Client: The target is a DUF2116 family Zn-ribbon domain-containing protein from a Lentimicrobiaceae bacterium: MSSQINLKRRCCFCGTELYGRADKKFCDDNCRNNYHYRIRLKDNDDLVIKMVNSTLLKCRETLKTLCLGQKKIVEKKLLDDRHFDYELMTNVYKTKGESEYRVVYDYAYKILNDDEVLILKFVK

The starting design is an 81-residue minibinder: DELVERFIRRLARLAFALEAGFAFVRNSGEAAYPRRGAEYAYDFMRRIIENGLREGLISRDDYERLMRRAEEYREELRRAQ

A model of the two together, with the target as the first chain:
């Protein structure tokens, strides 16, 4: 029966007694990875939202970078090379002629054909 | 893994909410319900998870665990339809 006053060092993940260096916190890399995995995903609602927001912001930055503040037709390849997400947007806007624009915050775009995308700053 | 499962289900719920919202706008304000299609949800989850890896928000190990569960969830959705 170990003494309660002699605090044994234990793995932060599995609780197994540790030996060796005084600053050792985990049995092995597996326990270290599982511990950090559990901590990261403890607030997983925030992480899900952060990852979705990151994707939206990257899309907005791509549109801004490619049009340089002007209404501009660019090669679709330039968006594809930047891993642009065509299916994640903040709004869809239809004009009177039923033309559809995909809106990402303050920018919008329309896929004109297989090779070209129209980008503009979206002002309502 | 319960944490991975919870993460994937929350991400899929968001996919279904976005699906319904865009259908509503595209149908000129008529009510629309998400189809909850297996391929739509999987594609959404994959795109978000891949971006998370590229942007350094998740580790390679996290990516592999999440993608494995996303693939399993797609199969579950297929069987339920």
């Amino acid at each position: 029966m170990s003494s309660q006053i002699n605090l044994k060092r234990r793995c932060c993940f599995c609780g197994t007694e540790l030996y060796g260096r005084a600053d050792k916190k985990f049995c092995d890399d597996n326990c270290r990875n599982n511990y950090h995995y559990r901590i990261r995903l403890k607030d997983n609602d925030d992480l899900v939202i952060k990852m979705v927001n990151s994707t939206l912001l990257k899309c907005r930055e791509t549109l801004k970078t490619l049009c340089l503040g002007q209404k501009k037709i660019v090669e679709k390849k330039l968006l594809d090379d930047r891993h642009f997400d065509y299916e994640l947007m903040t709004n869809v806007y239809k004009t009177k002629g039923e033309s559809e624009y995909r809106v990402v915050y303050d920018y919008a775009y329309k896929i004109l054909n297989d090779d070209e995308v129209l980008i503009l700053k979206f002002v309502k | 893994d319960e944490l991975v499962e919870r993460f994937i289900r929350r991400l899929a719920r968001l996919a279904f909410a976005l699906e319904a919202g865009f259908a509503f706008v595209r149908n000129s304000g008529e009510a629309a319900y998400p189809r909850r299609g297996a391929e739509y949800a999987y594609d959404f989850m994959r795109r978000i998870i891949e971006n998370g890896l590229r942007e350094g928000l998740i580790s390679r190990d996290d990516y592999e665990r999440l993608m494995r569960r996303a693939e399993e969830y797609r199969e579950e959705l297929r069987r339920a339809q």

How does it sit?

Consultant: All structures and effects on binding here come from prediction, not laboratory measurement. The binder's Phe7, Leu11 and Ile48 cover a hydrophobic helical patch around the target's Val48, Met51 and Val52. Nearby, binder Arg47 and Glu55 form salt bridges with target Asp85 and Lys58, respectively.

Client: What happens with phenylalanine 7 to leucine, phenylalanine 44 to leucine, arginine 47 to glutamine and arginine 54 to valine?

Consultant: The calculation strongly disfavors this mutant and cannot place it reliably. Phe7 shrinks at the hydrophobic patch, and position 47 loses the charge that pairs with target Asp85. Either could matter, but the edits cannot be separated.

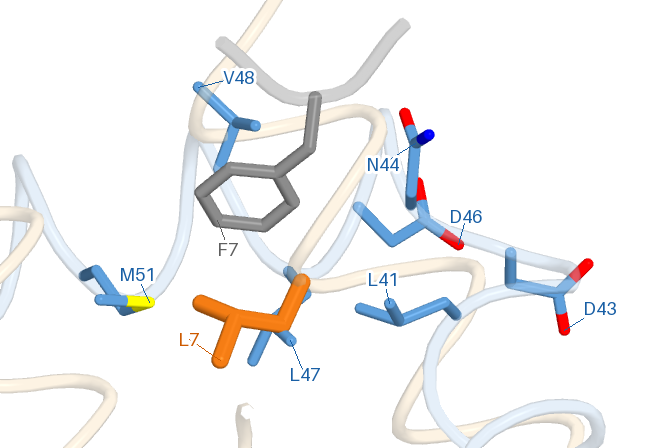
Phenylalanine 7 to leucine near target Leu47, Val48 and Met51, overlaid on the earlier pose, with the old side chain gray, the new orange and target residues blue. In every panel, a dashed line is a polar contact in that particular model; the text goes by what most predictions agree on, which may be fewer bonds.

Client: And leucine 3 to glutamate, phenylalanine 7 to tyrosine, isoleucine 49 to leucine and aspartate 62 to leucine?

Consultant: It scores far below the starting design, again without a trustworthy pose. Polar groups arrive where Leu3 and Phe7 meet target Leu41, and Asp62's salt bridge to target Arg40 becomes impossible. All are plausible costs.

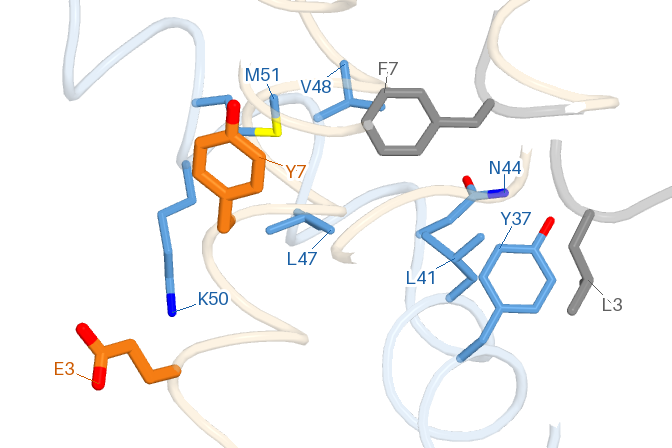
Phenylalanine 7 to tyrosine and leucine 3 to glutamate near target Tyr37, Leu41 and Met51, overlaid on the earlier pose.

Client: What about arginine 10 to valine with leucine 11 to phenylalanine?

Consultant: Predicted affinity decreases, and the placement is uncertain. Valine cannot keep Arg10's salt bridge to target Asp45, while phenylalanine may crowd target Val48, where Leu11 rests.

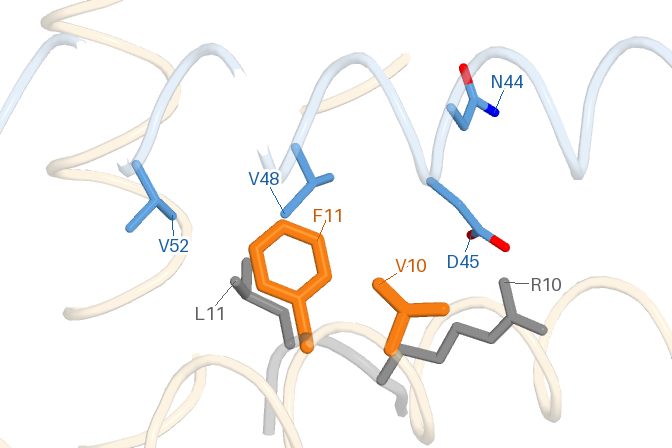
Arginine 10 to valine and leucine 11 to phenylalanine near target Asp45 and Val48.

Client: Leucine 18 to glutamine with glycine 21 to arginine?

Consultant: The predicted effect is positive, making this the best design so far. Like the leucine, Gln18 only grazes the target's loop around Leu88. Arg21, however, hydrogen-bonds to the target's Thr90 backbone where glycine had no lasting contact, and binder Phe44 settles against target Leu88. These additions may explain the gain, and both edits stay.

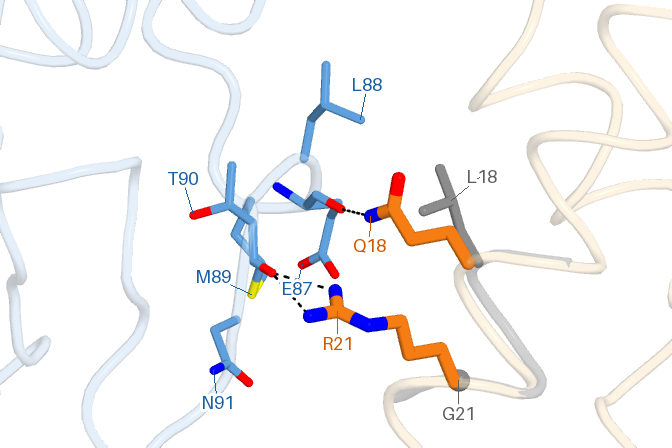
Leucine 18 to glutamine and glycine 21 to arginine near target Leu88, Met89 and Thr90.

Client: How does leucine 11 to glutamine fare on that design?

Consultant: It is predicted to destabilize the complex severely, and no reliable pose emerges. Leucine covers target Val48, a nonpolar side chain that offers an amide no hydrogen-bonding partner, so this position probably needs to be hydrophobic.

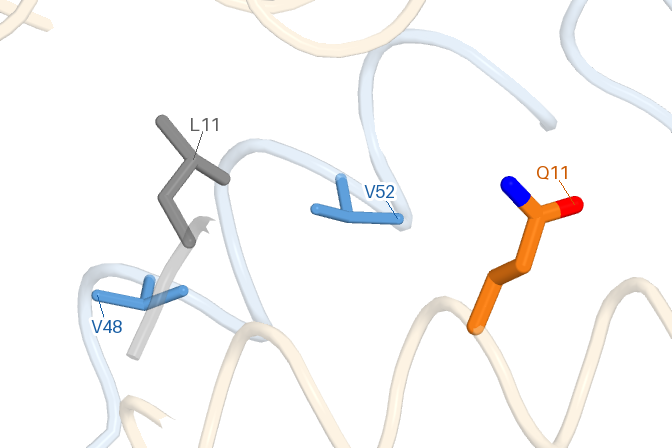
Leucine 11 to glutamine near target Val48 and Val52, overlaid on the earlier pose.

Client: And leucine 11 to phenylalanine with arginine 47 to lysine?

Consultant: Predicted affinity decreases sharply. Phe11 reaches beyond target Val48 to Met51 and Val52, and Lys47 pairs with target Glu87 as well as Asp85. Yet binder Val4 and Phe7 lose target Tyr37 and Leu41. The larger ring may displace the binder's first helix, though lysine could share the blame.

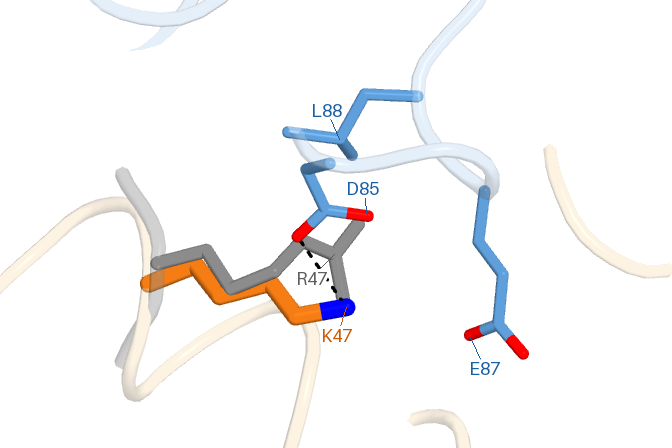
Arginine 47 to lysine near target Asp85 and Glu87.

Client: What does asparagine 51 to arginine do?

Consultant: This mutant scores far below the best design so far. Asparagine hydrogen-bonds to target Ser54 and Thr55. Arginine still leans on Thr55 but trades both bonds for one to the target's His83 backbone. A short amide apparently suits those nearby hydroxyls better.

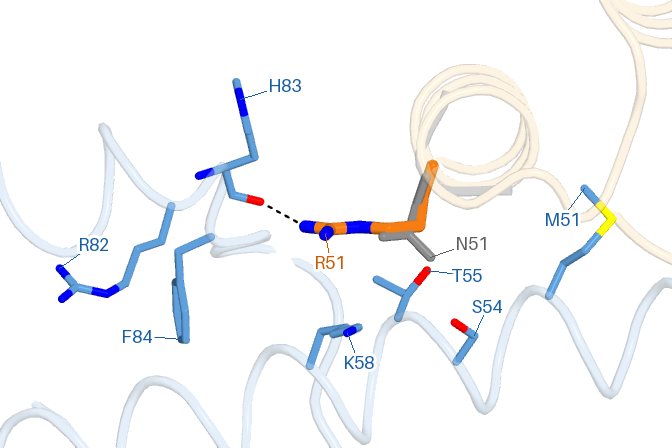
Asparagine 51 to arginine near target Ser54, Thr55 and His83.

Client: And arginine 10 to threonine?

Consultant: The calculation favors it, so it joins the best design so far. Threonine keeps the contact with target Val48 but drops arginine's hydrogen bond to the target's Asp45 backbone. Binder Glu2 and Leu3 gain hydrogen bonds to target Tyr37 and Asn44, while some packing nearby is lost. The smaller residue may let the first helix seat better.

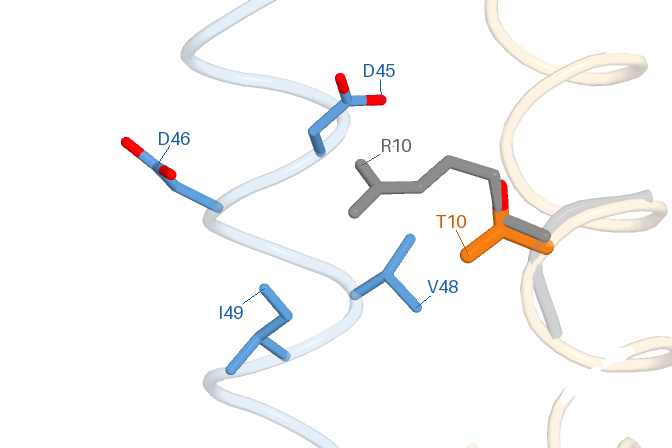
Arginine 10 to threonine near target Asp45 and Val48.

Client: What of glutamate 2 to proline, glutamate 19 to serine, alanine 20 to arginine and aspartate 43 to asparagine?

Consultant: Predicted affinity increases, and all four carry forward into the best design so far. Pro2 gives up a hydrogen bond to target Tyr37, and the other three make no lasting target contact before or after. Elsewhere, binder Gln18 bonds to the target's Met89 backbone, Val25 meets target Arg102, and Arg35 pairs with target Glu87. The benefit looks indirect, perhaps through shape or reduced negative charge.

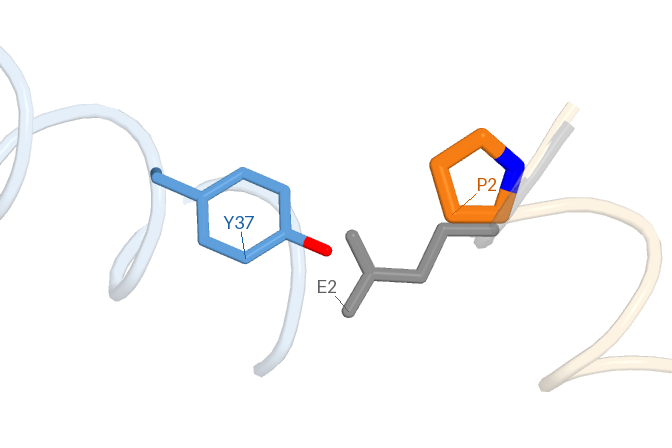
Glutamate 2 to proline near target Tyr37.

Client: Leucine 14 to methionine with isoleucine 49 to glutamine?

Consultant: The predicted effect is strongly negative. Both original residues only skim the target's hydrophobic helix. In the mutant, Met14 lies against target Leu88 and Met89, and Gln49 bonds to the target's Thr90 backbone. These contacts belong to a different pose, so they probably replace the earlier fit instead of adding to it.

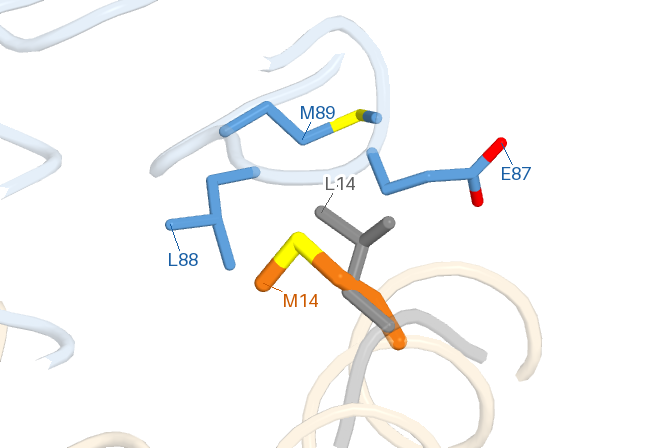
Leucine 14 to methionine near target Leu88 and Met89, with the old binder overlaid on the new pose.

Client: How about phenylalanine 7 to tyrosine, alanine 15 to tyrosine, asparagine 27 to phenylalanine and isoleucine 48 to valine?

Consultant: It is heavily disfavored by the calculation. Tyr7 loses target Met51, and the binder's shortened residue 48 loses target Thr55. Phe27 finds target Leu88, while Tyr15 makes no stable contact. The pose shifts, separating binder Gln18 and Phe22 from target Met89, so the damage may be spread widely.

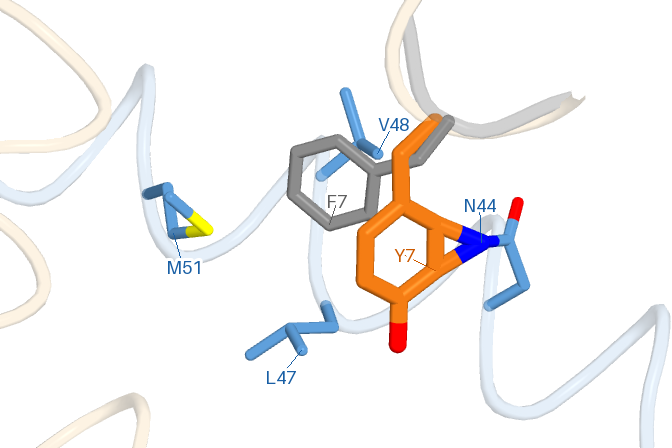
Phenylalanine 7 to tyrosine near target Leu47, Val48 and Met51.

Client: And phenylalanine 7 to leucine alone?

Consultant: It scores below the best design so far. Leucine retains target Asn44, Leu47 and Val48 but misses Met51, despite some added packing elsewhere. Tyrosine also misses Met51, suggesting that this spot suits a full ring without a hydroxyl.

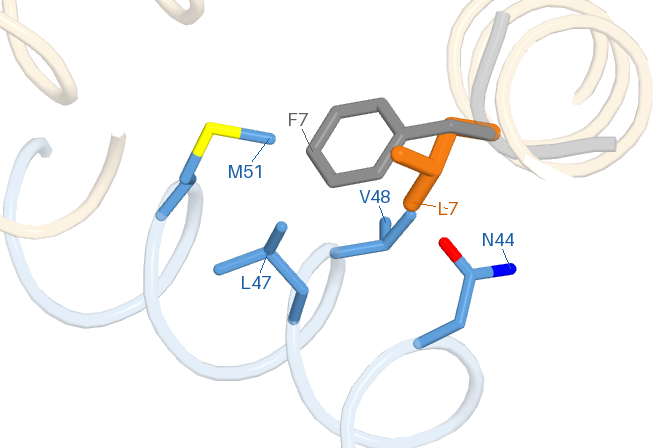
Phenylalanine 7 to leucine near target Asn44, Leu47, Val48 and Met51.

Client: What about glutamate 55 to arginine?

Consultant: Predicted affinity decreases steeply. The salt bridge with target Lys58 disappears, leaving arginine a hydrogen bond to target Ser54. Putting a positive charge beside that lysine likely turns attraction into repulsion.

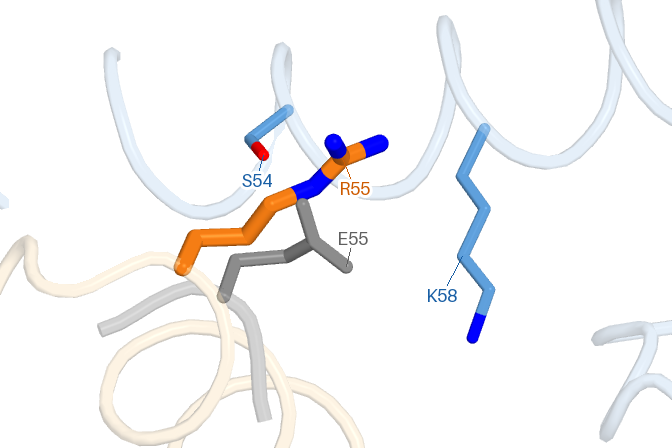
Glutamate 55 to arginine near target Ser54 and Lys58.

Client: Threonine 10 to valine?

Consultant: The predicted effect is about neutral, so threonine stays. Both small, branched side chains rest on target Val48, and the hydroxyl appears dispensable. That casts suspicion on Phe11 in the earlier mutant combining it with Val10, although the background differs.

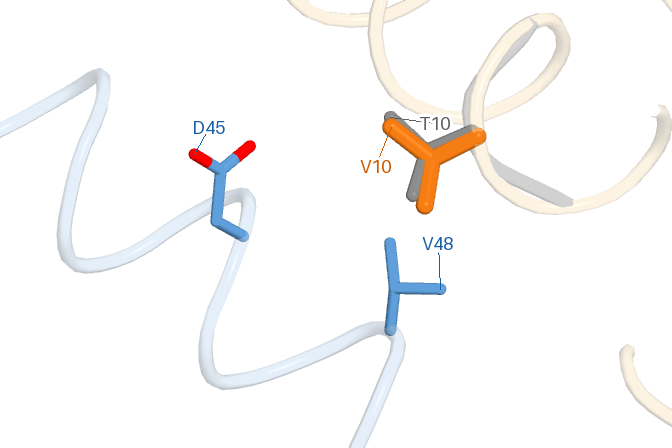
Threonine 10 to valine near target Asp45 and Val48.

Client: And threonine 10 to glutamate, phenylalanine 22 to asparagine, phenylalanine 24 to isoleucine and isoleucine 49 to tryptophan?

Consultant: Together they are predicted to destabilize the complex greatly. Glu10 hardly reaches target Val48, and Asn22 abandons the ring's packing on target Met89, Asn91 and Val92 to bond with Glu87. Ile24 remains peripheral, while Trp49 gains target Met51. The lost nonpolar coverage may outweigh those gains.

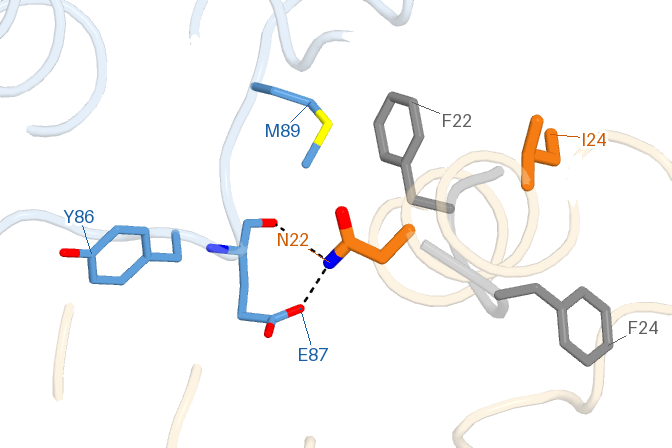
Phenylalanine 22 to asparagine and phenylalanine 24 to isoleucine near target Glu87 and Met89, with the old binder overlaid on the new pose.

Client: What follows from threonine 10 to valine, glutamine 18 to arginine, isoleucine 48 to valine and asparagine 51 to serine?

Consultant: Predicted affinity decreases substantially. Arg18 loses the bond to the target's Met89 backbone, the binder's new Val48 falls short of target Thr55, and Ser51 bonds to Thr55 but no longer to target Ser54. Since Val10 alone is neutral, the other edits are likelier causes.

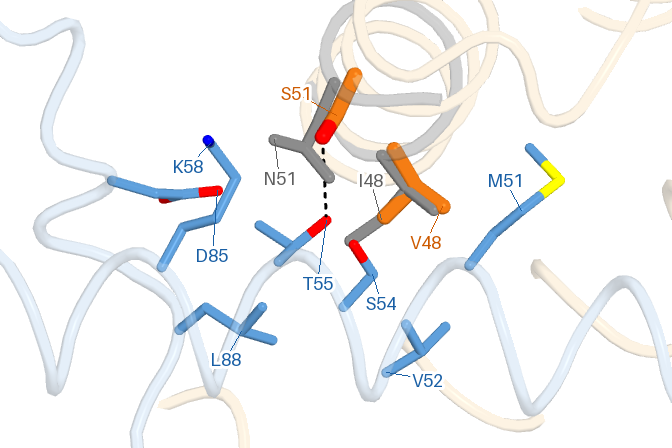
Isoleucine 48 to valine and asparagine 51 to serine near target Met51, Ser54 and Thr55.

Client: Leucine 3 to glutamine, serine 28 to tryptophan, arginine 35 to tyrosine and arginine 54 to histidine?

Consultant: The mutant scores far below the best design so far. Gln3 leaves target Arg40, Leu41 and Asn44 for Lys42. Tyr35 loses the salt bridge to target Glu87, His54 lets go of target His83, and Trp28 finds no steady partner. Several supports vanish together, so none can be singled out.

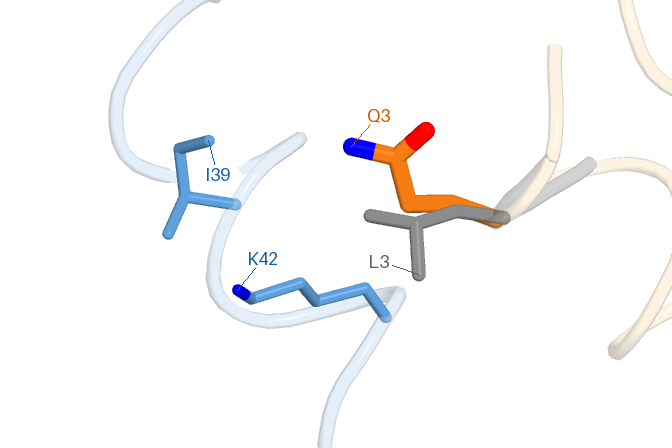
Leucine 3 to glutamine near target Ile39 and Lys42, with the old binder overlaid on the new pose.

Client: And valine 25 to leucine, glutamate 30 to asparagine, arginine 35 to alanine and glutamate 55 to lysine?

Consultant: The predicted effect is large and negative. The pose shifts, and none of the four holds the target. Val25's contacts with target Val92 and Arg102 go, as do the salt bridges to target Glu87 and Lys58. The charge reversal at binder position 55 plausibly contributes, given the arginine result.

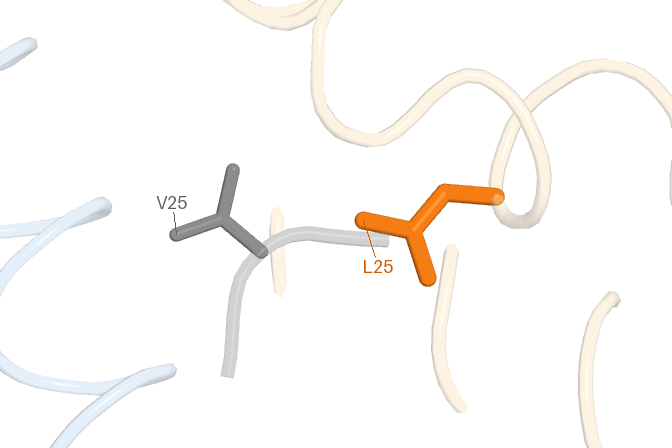
Valine 25 to leucine, with the old binder overlaid on the new pose and no target residue close enough to draw.

Client: Which design is best overall?

Consultant: The one carrying Pro2, Thr10, Gln18, Ser19, Arg20, Arg21 and Asn43. It scores far above the start, with a confidently predicted interface: DPLVERFIRTLARLAFAQSRRFAFVRNSGEAAYPRRGAEYAYNFMRRIIENGLREGLISRDDYERLMRRAEEYREELRRAQ

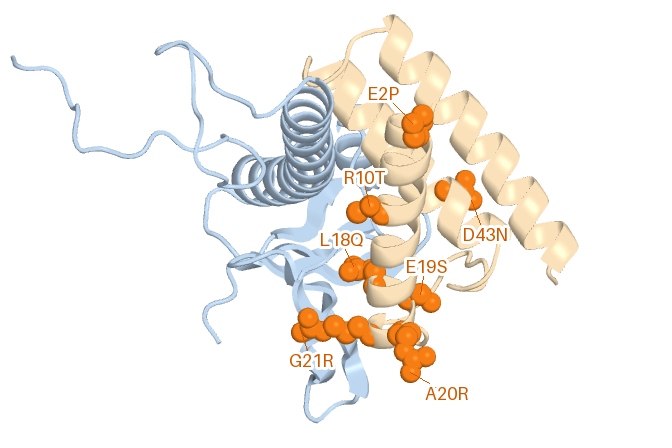
The final complex, with the target pale blue, the binder pale orange and side chains that differ from the start as orange spheres.

Client: So what does this target want from a binder?

Consultant: The predictions favor hydrophobic coverage of the target's Val48, Met51 and Val52 by binder Phe7, Leu11 and Ile48, with a small threonine or valine at position 10. Beside that patch, they favor a short amide at binder position 51 for target Ser54 and Thr55, and an acid at 55 for target Lys58.

The best design also sets Leu3 against target Leu41, Gln18 and Phe22 against target Met89, and Arg35 and Arg47 against target Glu87 and Asp85. These positions, like Ile48, change only in combinations, so their individual value is less certain.

The calculation disfavors shrinking Phe7, making position 11 polar and putting arginine at 51 or 55, and probably extra bulk at 11 too. New contacts rarely seem to repay the loss of established ones.